# Interface changes in a minibinder against a Burkholderia CdiI protein

The site on this Burkholderia CdiI immunity protein domain-containing protein mixes acidic side chains with aliphatic and aromatic ones. A binder must cover the nonpolar surface without leaving nearby carboxylates deprived of water or polar partners. All structures and binding outcomes described here are computed, not measured.

Target sequence: MDTKHVELDQFISIYFGQDFDLFGNTIPEIVADYVSSSTEAERKKLLFDIDEFISLHPTDMEDAFENQFGKWFGVDLWGHTAKSFLEEIKRLLP

Starting design, an 88-residue minibinder: SPINMSRNLTKIVVREMQKVILEVGLKPQFNKPSSNLRSLLDEAAIKGMTAEEIADKFIDILKKAKPDLSDEELKKIKEYMISILENN

The two are predicted to dock like this:
Amino acid sequence: MDTKHVELDQFISIYFGQDFDLFGNTIPEIVADYVSSSTEAERKKLLFDIDEFISLHPTDMEDAFENQFGKWFGVDLWGHTAKSFLEEIKRLLP
Amino acid sequence: SPINMSRNLTKIVVREMQKVILEVGLKPQFNKPSSNLRSLLDEAAIKGMTAEEIADKFIDILKKAKPDLSDEELKKIKEYMISILENN
């Protein structure tokens, strides 16, 4: 397993996995729960992982995101592209 | 004594169980949700299960999913889950 972007991978797997609705019904609600249950260090690592993912995929972000998460995570079902989803998560982090 | 599975405790326990699943190298159970963690905790509430009983069921899920987990790893995971269940 690739250990890059460990916090981003864990965040999406837990908070947007099959039990997502325990944490909220909307992206802002889900992120608020993550913020309330995470440390500042975890949140900073998540932000770093998001920024790094974006920087590594300047022209292929949608394909890269689909390859990494798309087997089980339908970002389009949440009304987003990979880019808009990652930017929305960043916007909601304190 | 039986664990009171409130909505808040359910949320905490599911989050921690999923963290453990990822830490041992498994993906969340998206392809085979035979181990829906909510269903486990719903059963726990209905049957009045103790922290040890709930933790043992989670350990059974892990062993089935990753049979090469050592007894030492499983013991540490079980102790952690009991602590989460009893202290929240």

The starting design meets the target through its first two helices and the intervening loop. Each round alters the best design so far and is compared with it, and changes are carried forward only where stated.

Round 1. F30L, in helix 2, raises predicted affinity and is kept. The phenylalanine lies against target G17, Q18 and W72, whereas leucine contacts target K71 and W72. Binder Q29 also reaches W72, and binder S34 gains a hydrogen bond to target Q18, suggesting that the smaller residue lets this segment settle differently.

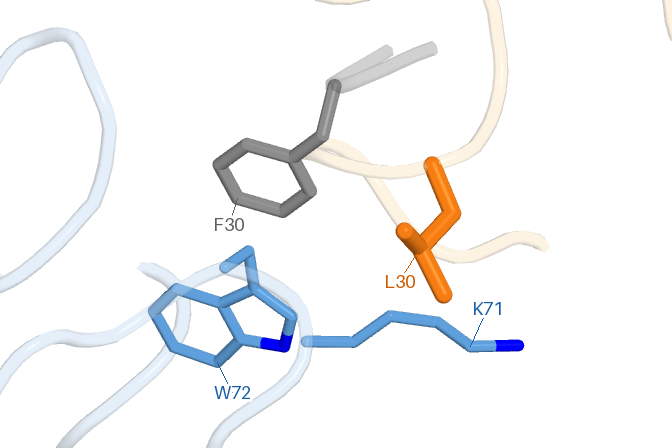
F30L beside target K71 and W72, with the old side chain gray, the new one orange and target residues blue. The close-ups each come from a single predicted structure, whose polar contacts are dashed; only those that persist from model to model count as bonds in the text.

Round 2. S34A, in helix 2, leaves predicted affinity about level and is not kept. Serine's side-chain and backbone hydrogen bonds to target Q18 disappear, but binder S35 gains a backbone hydrogen bond to that residue, which may compensate.

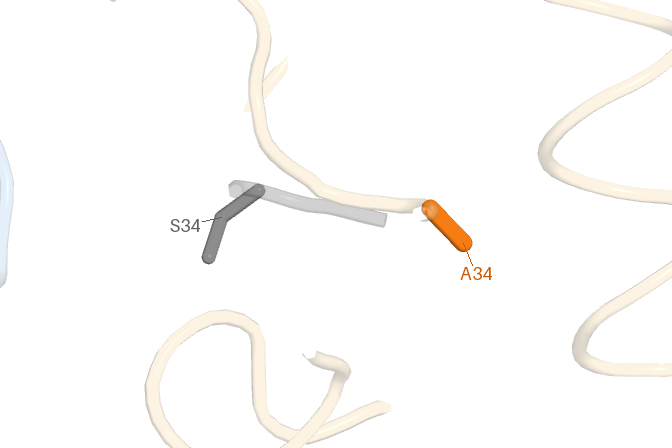
S34A, with the old binder laid onto the new pose and no target residue close enough to draw.

Round 3. K11A, in helix 1, gives a poorer predicted binder. Lysine lies along target L22 and F23 and forms a salt bridge with target D33, while alanine reaches only F23. New contacts from binder R7 to target D21 and L22 apparently cannot replace a side chain that supplies both hydrocarbon surface and charge.

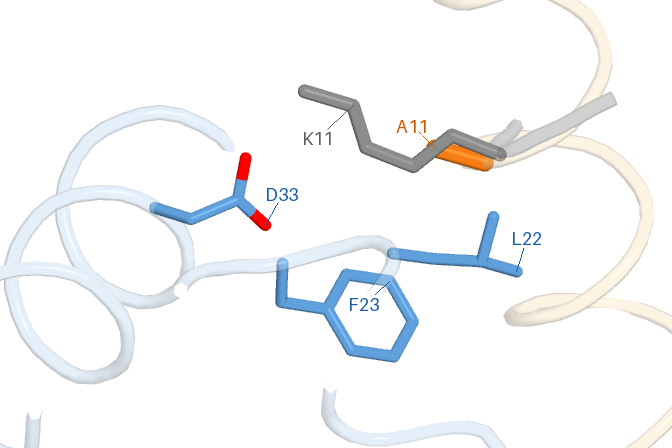
K11A with target L22, F23 and D33.

Round 4. S35N and R38A, both in helix 2, are together computed to be unfavorable. Position 35 only grazes target Q18 with either residue. Binder R38 forms salt bridges with target D19 and D21 and rests on target L22, whereas alanine offers just a backbone hydrogen bond to D19. Lost charge pairing is a plausible cause, but other contacts shift too, and neither change is tested alone.

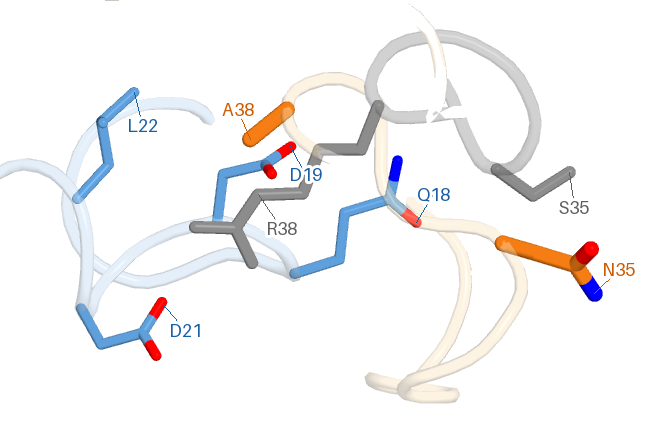
S35N and R38A with target Q18, D19, D21 and L22.

Round 5. With L22A, in helix 1, predicted affinity falls sharply. The binder's leucine spans Q10, S13 and I14 on a target helix, and alanine retains only Q10. A methyl group is probably too short to cover this patch, particularly the nonpolar I14.

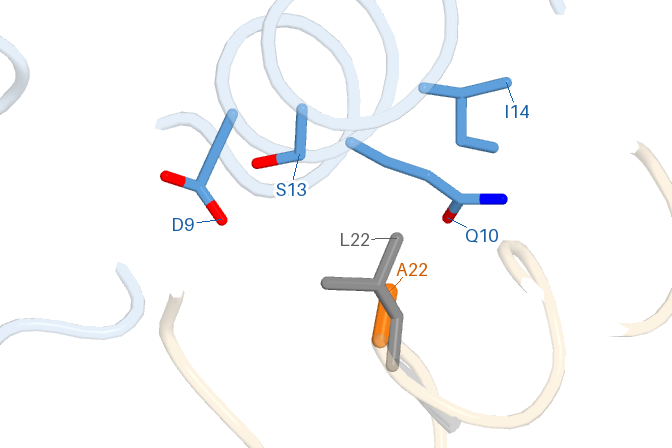
L22A with target D9, Q10, S13 and I14.

Round 6. R15H, in helix 1, is computed to be strongly unfavorable. Arginine lies against target F23 and pairs with target D33. Histidine touches target I14, Y15 and F23, but it is shorter and mostly uncharged, and its added packing does not appear to offset the lost salt bridge.

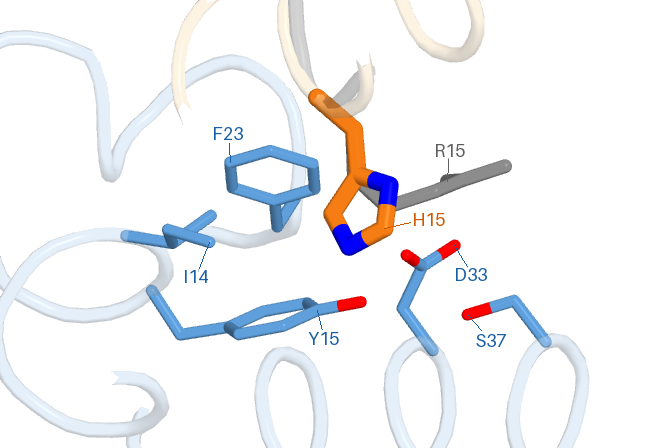
R15H with target I14, Y15, F23 and D33.

Round 7. The loop change Q29V yields a better predicted binder and is carried forward. Glutamine hydrogen-bonds to the backbone of target S13 and contacts target G17 and W72, while valine has no persistent target contact. The benefit may be indirect: binder L30 gains packing against S13 and a backbone hydrogen bond to target Q18, and binder N31 meets W72, although binder S34 loses its bond to target Q18.

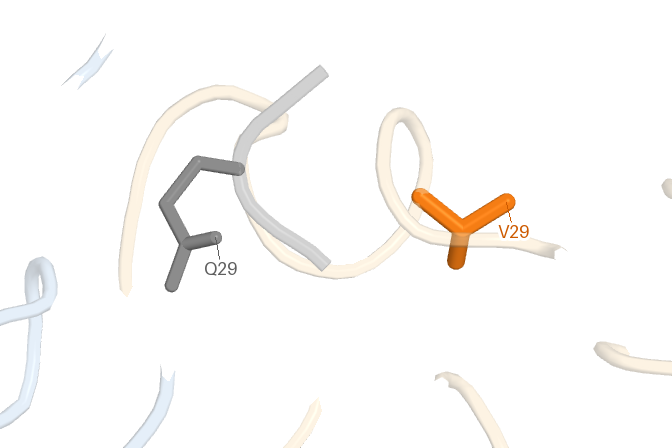
Q29V, with the old binder laid onto the new pose and no target residue close enough to draw.

Round 8. Q18E, in helix 1, lowers predicted affinity greatly. Both side chains contact target I14, but glutamine hydrogen-bonds to target D19, whereas glutamate sets a negative charge beside it. Repulsion may contribute in this setting, as may the loss of binder L30's contacts with target S13 and Q18 and of binder K27's with target W72.

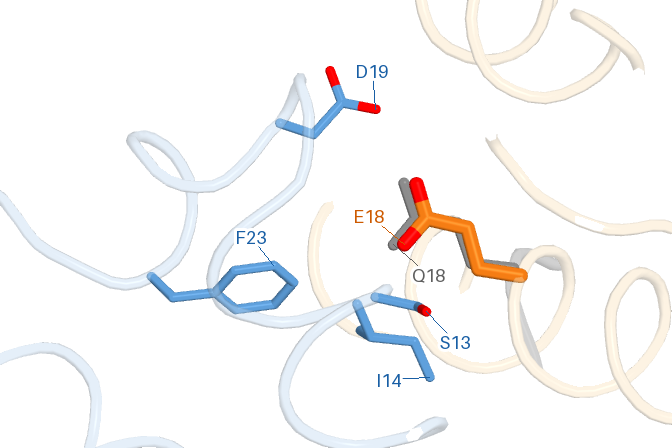
Q18E with target S13, I14, D19 and F23.

Round 9. Combining Q18E in helix 1 with L30F in helix 2 produces a much poorer predicted binder. Glutamate again trades the hydrogen bond to target D19 for a like charge nearby, and phenylalanine loses leucine's hold on target S13 and Q18. Restoring the original residue at position 30 thus does not rescue the glutamate.

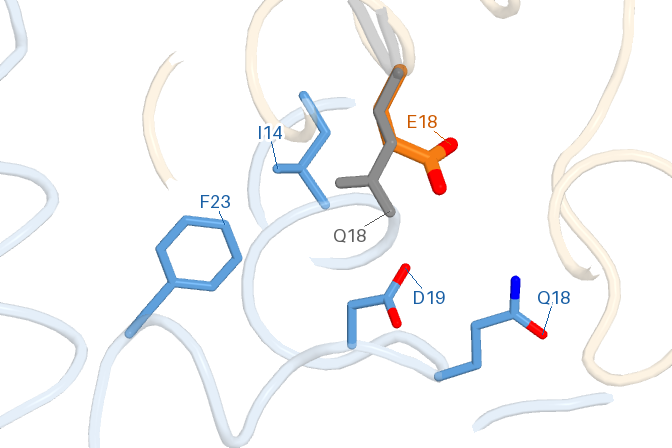
Q18E with target I14, Q18, D19 and F23.

Round 10. When L30F is made alone, predicted affinity falls steeply. Phenylalanine merely brushes target Q18, giving up leucine's backbone hydrogen bond there and its contact with target S13. Binder K27 and N31 also leave target W72. Together with round 1, this suggests that the rigid ring fits this segment less well than leucine.

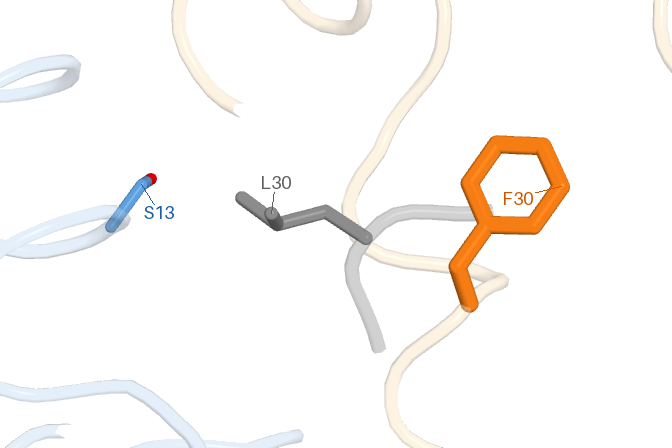
L30F with target S13.

Round 11. K11W, in helix 1, is computed to be highly unfavorable. Lysine bridges target L22, F23 and D33, but the tryptophan variant cannot be placed reliably on the target, so its contacts are unknown. Bulk may matter, and tryptophan, like alanine, lacks a charge to pair with D33.

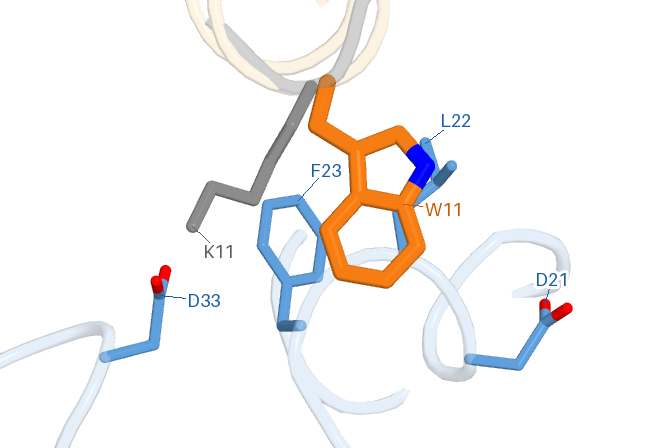
K11W laid onto the earlier design's pose, with target D21, L22, F23 and D33.

Round 12. R15H, now in a design carrying V29, again lowers predicted affinity. Histidine contacts target I14 and F23 and hydrogen-bonds to target Y15, but arginine's salt bridge with target D33 is gone. Binder Q18 also loses its hydrogen bond to target D19, so the cost may extend along helix 1.

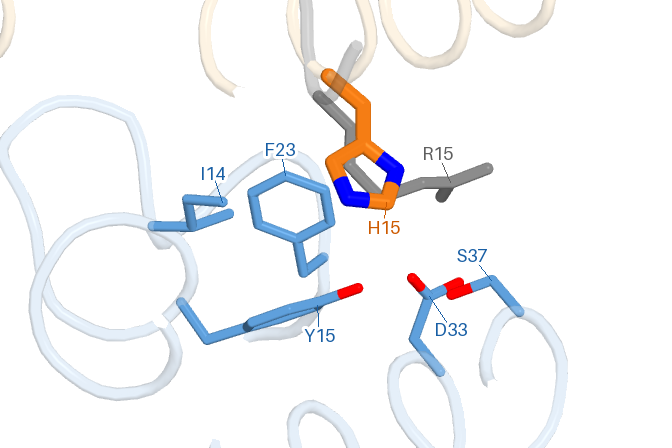
R15H with target I14, Y15, F23, D33 and S37.

Round 13. R15M makes a far poorer predicted binder. Methionine preserves the contact with target F23 but cannot pair with target D33. A long nonpolar chain therefore seems insufficient at this helix 1 position.

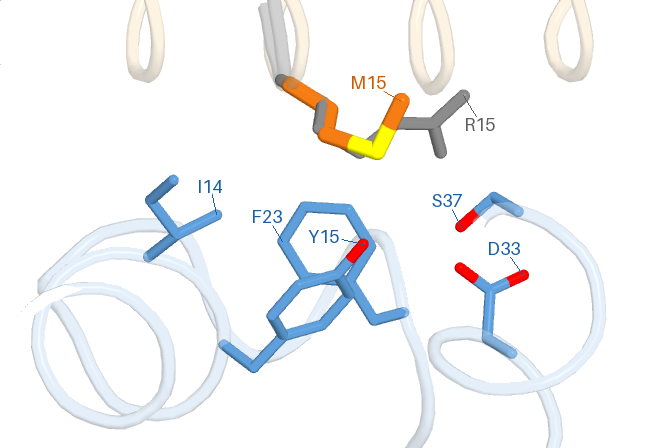
R15M with target Y15, F23 and D33.

Round 14. R15K is computed to be unfavorable. Lysine keeps the positive charge, yet it contacts target Y15 and hydrogen-bonds to target S37 in place of arginine's contacts with target F23 and D33. Arginine's reach and flat guanidinium group probably matter beyond charge alone.

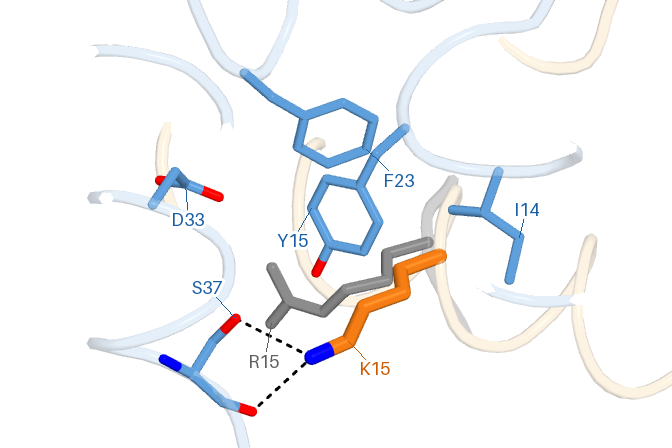
R15K with target Y15, F23, D33 and S37.

Round 15. With N8E and Q18N, both in helix 1, predicted affinity falls. Position 8 makes no lasting target contact before or after. Asparagine at position 18 still touches target I14 but lacks the hydrogen bond to target D19, perhaps because it is shorter, and binder L30 disengages from target S13 and Q18. The effects of the two changes cannot be separated.

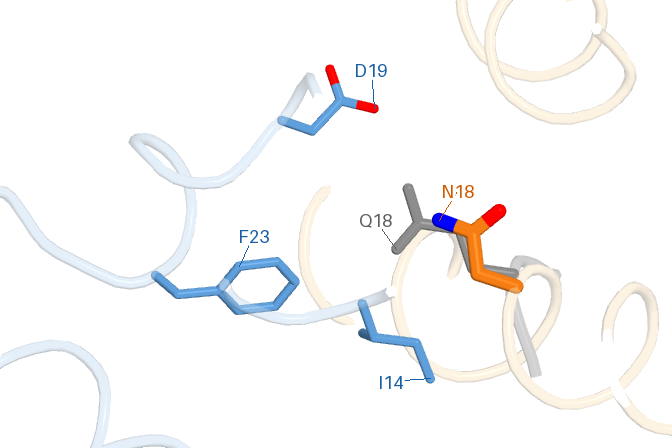
Q18N with target I14, D19 and F23.

Round 16. Q18E in helix 1 and P33V in helix 2 together raise predicted affinity, and both are kept. Glutamate still replaces a hydrogen bond with a like charge near target D19, and valine lacks even proline's marginal contact with target Q18. Nearby, binder N31 gains packing and a backbone hydrogen bond with target Q18, and binder S34 bonds to D19. Meanwhile, binder L30 loses its bond to target Q18, binder N31 leaves target W72, and binder R38 no longer pairs with target D21. Only P33V distinguishes this variant from that of round 8, so it accounts for the reversal when E18 is present. Removing proline's backbone constraint may let helix 2 reseat, though the contacts alone do not explain the gain.

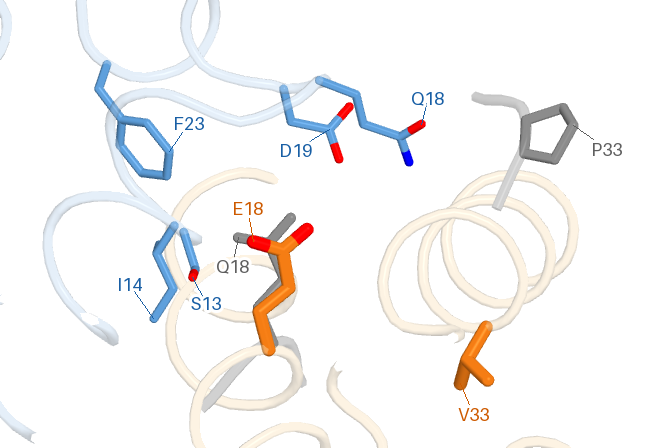
Q18E and P33V with target S13, I14, Q18 and D19.

Round 17. R15F, in helix 1, causes a large fall in predicted affinity. In the best design so far, arginine lies against target Y15 and F23 without the earlier salt bridge. The phenylalanine variant has no reliable modelled pose, so contacts cannot explain the loss, but an aromatic ring appears to be no substitute despite these aromatic neighbors.

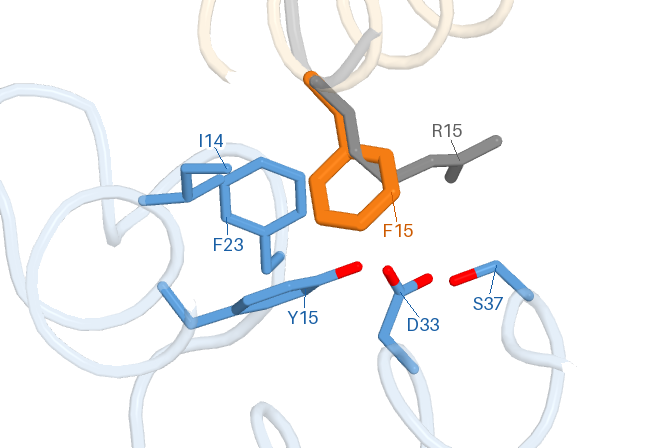
R15F laid onto the earlier design's pose, with target Y15, F23 and D33.

The best design overall comes from round 16 and carries Q18E, Q29V, F30L and P33V. It is a far better predicted binder than the starting design, and its interface is modelled with confidence.

Final sequence: SPINMSRNLTKIVVREMEKVILEVGLKPVLNKVSSNLRSLLDEAAIKGMTAEEIADKFIDILKKAKPDLSDEELKKIKEYMISILENN

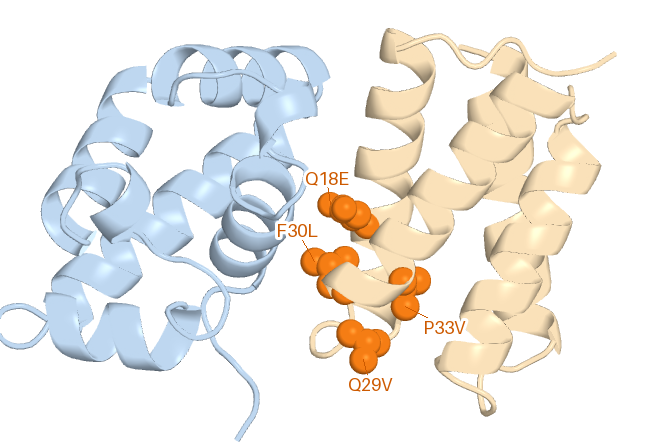
The final complex, with the target pale blue, the binder pale orange and side chains that differ from the start as orange spheres.

Against this target, the predictions favor long, positive side chains that also cover nonpolar surface. On helix 1, these are lysine at position 11, spanning target L22, F23 and D33, and arginine at 15, against target Y15 and F23. Binder R38, paired with target D19, fits this pattern, though its evidence comes from a double change. Leucine is favored at binder position 22, over target Q10, S13 and I14, and at position 30, beside S13. In the final model, binder V14 rests on target D19 and L22, and binder K19 and K27 pair with target E42 and D9, respectively, but these positions are untested.

The predictions also favor valine at binder position 29 and, alongside E18, at 33, apparently through the contacts of neighboring residues. They disfavor alanine at 11 or 22, tryptophan at 11, phenylalanine at 30, and every replacement tried for R15. Glutamate at binder position 18, next to target D19, is tolerated only together with V33; otherwise the predictions favor glutamine, which can donate a hydrogen bond to that carboxylate.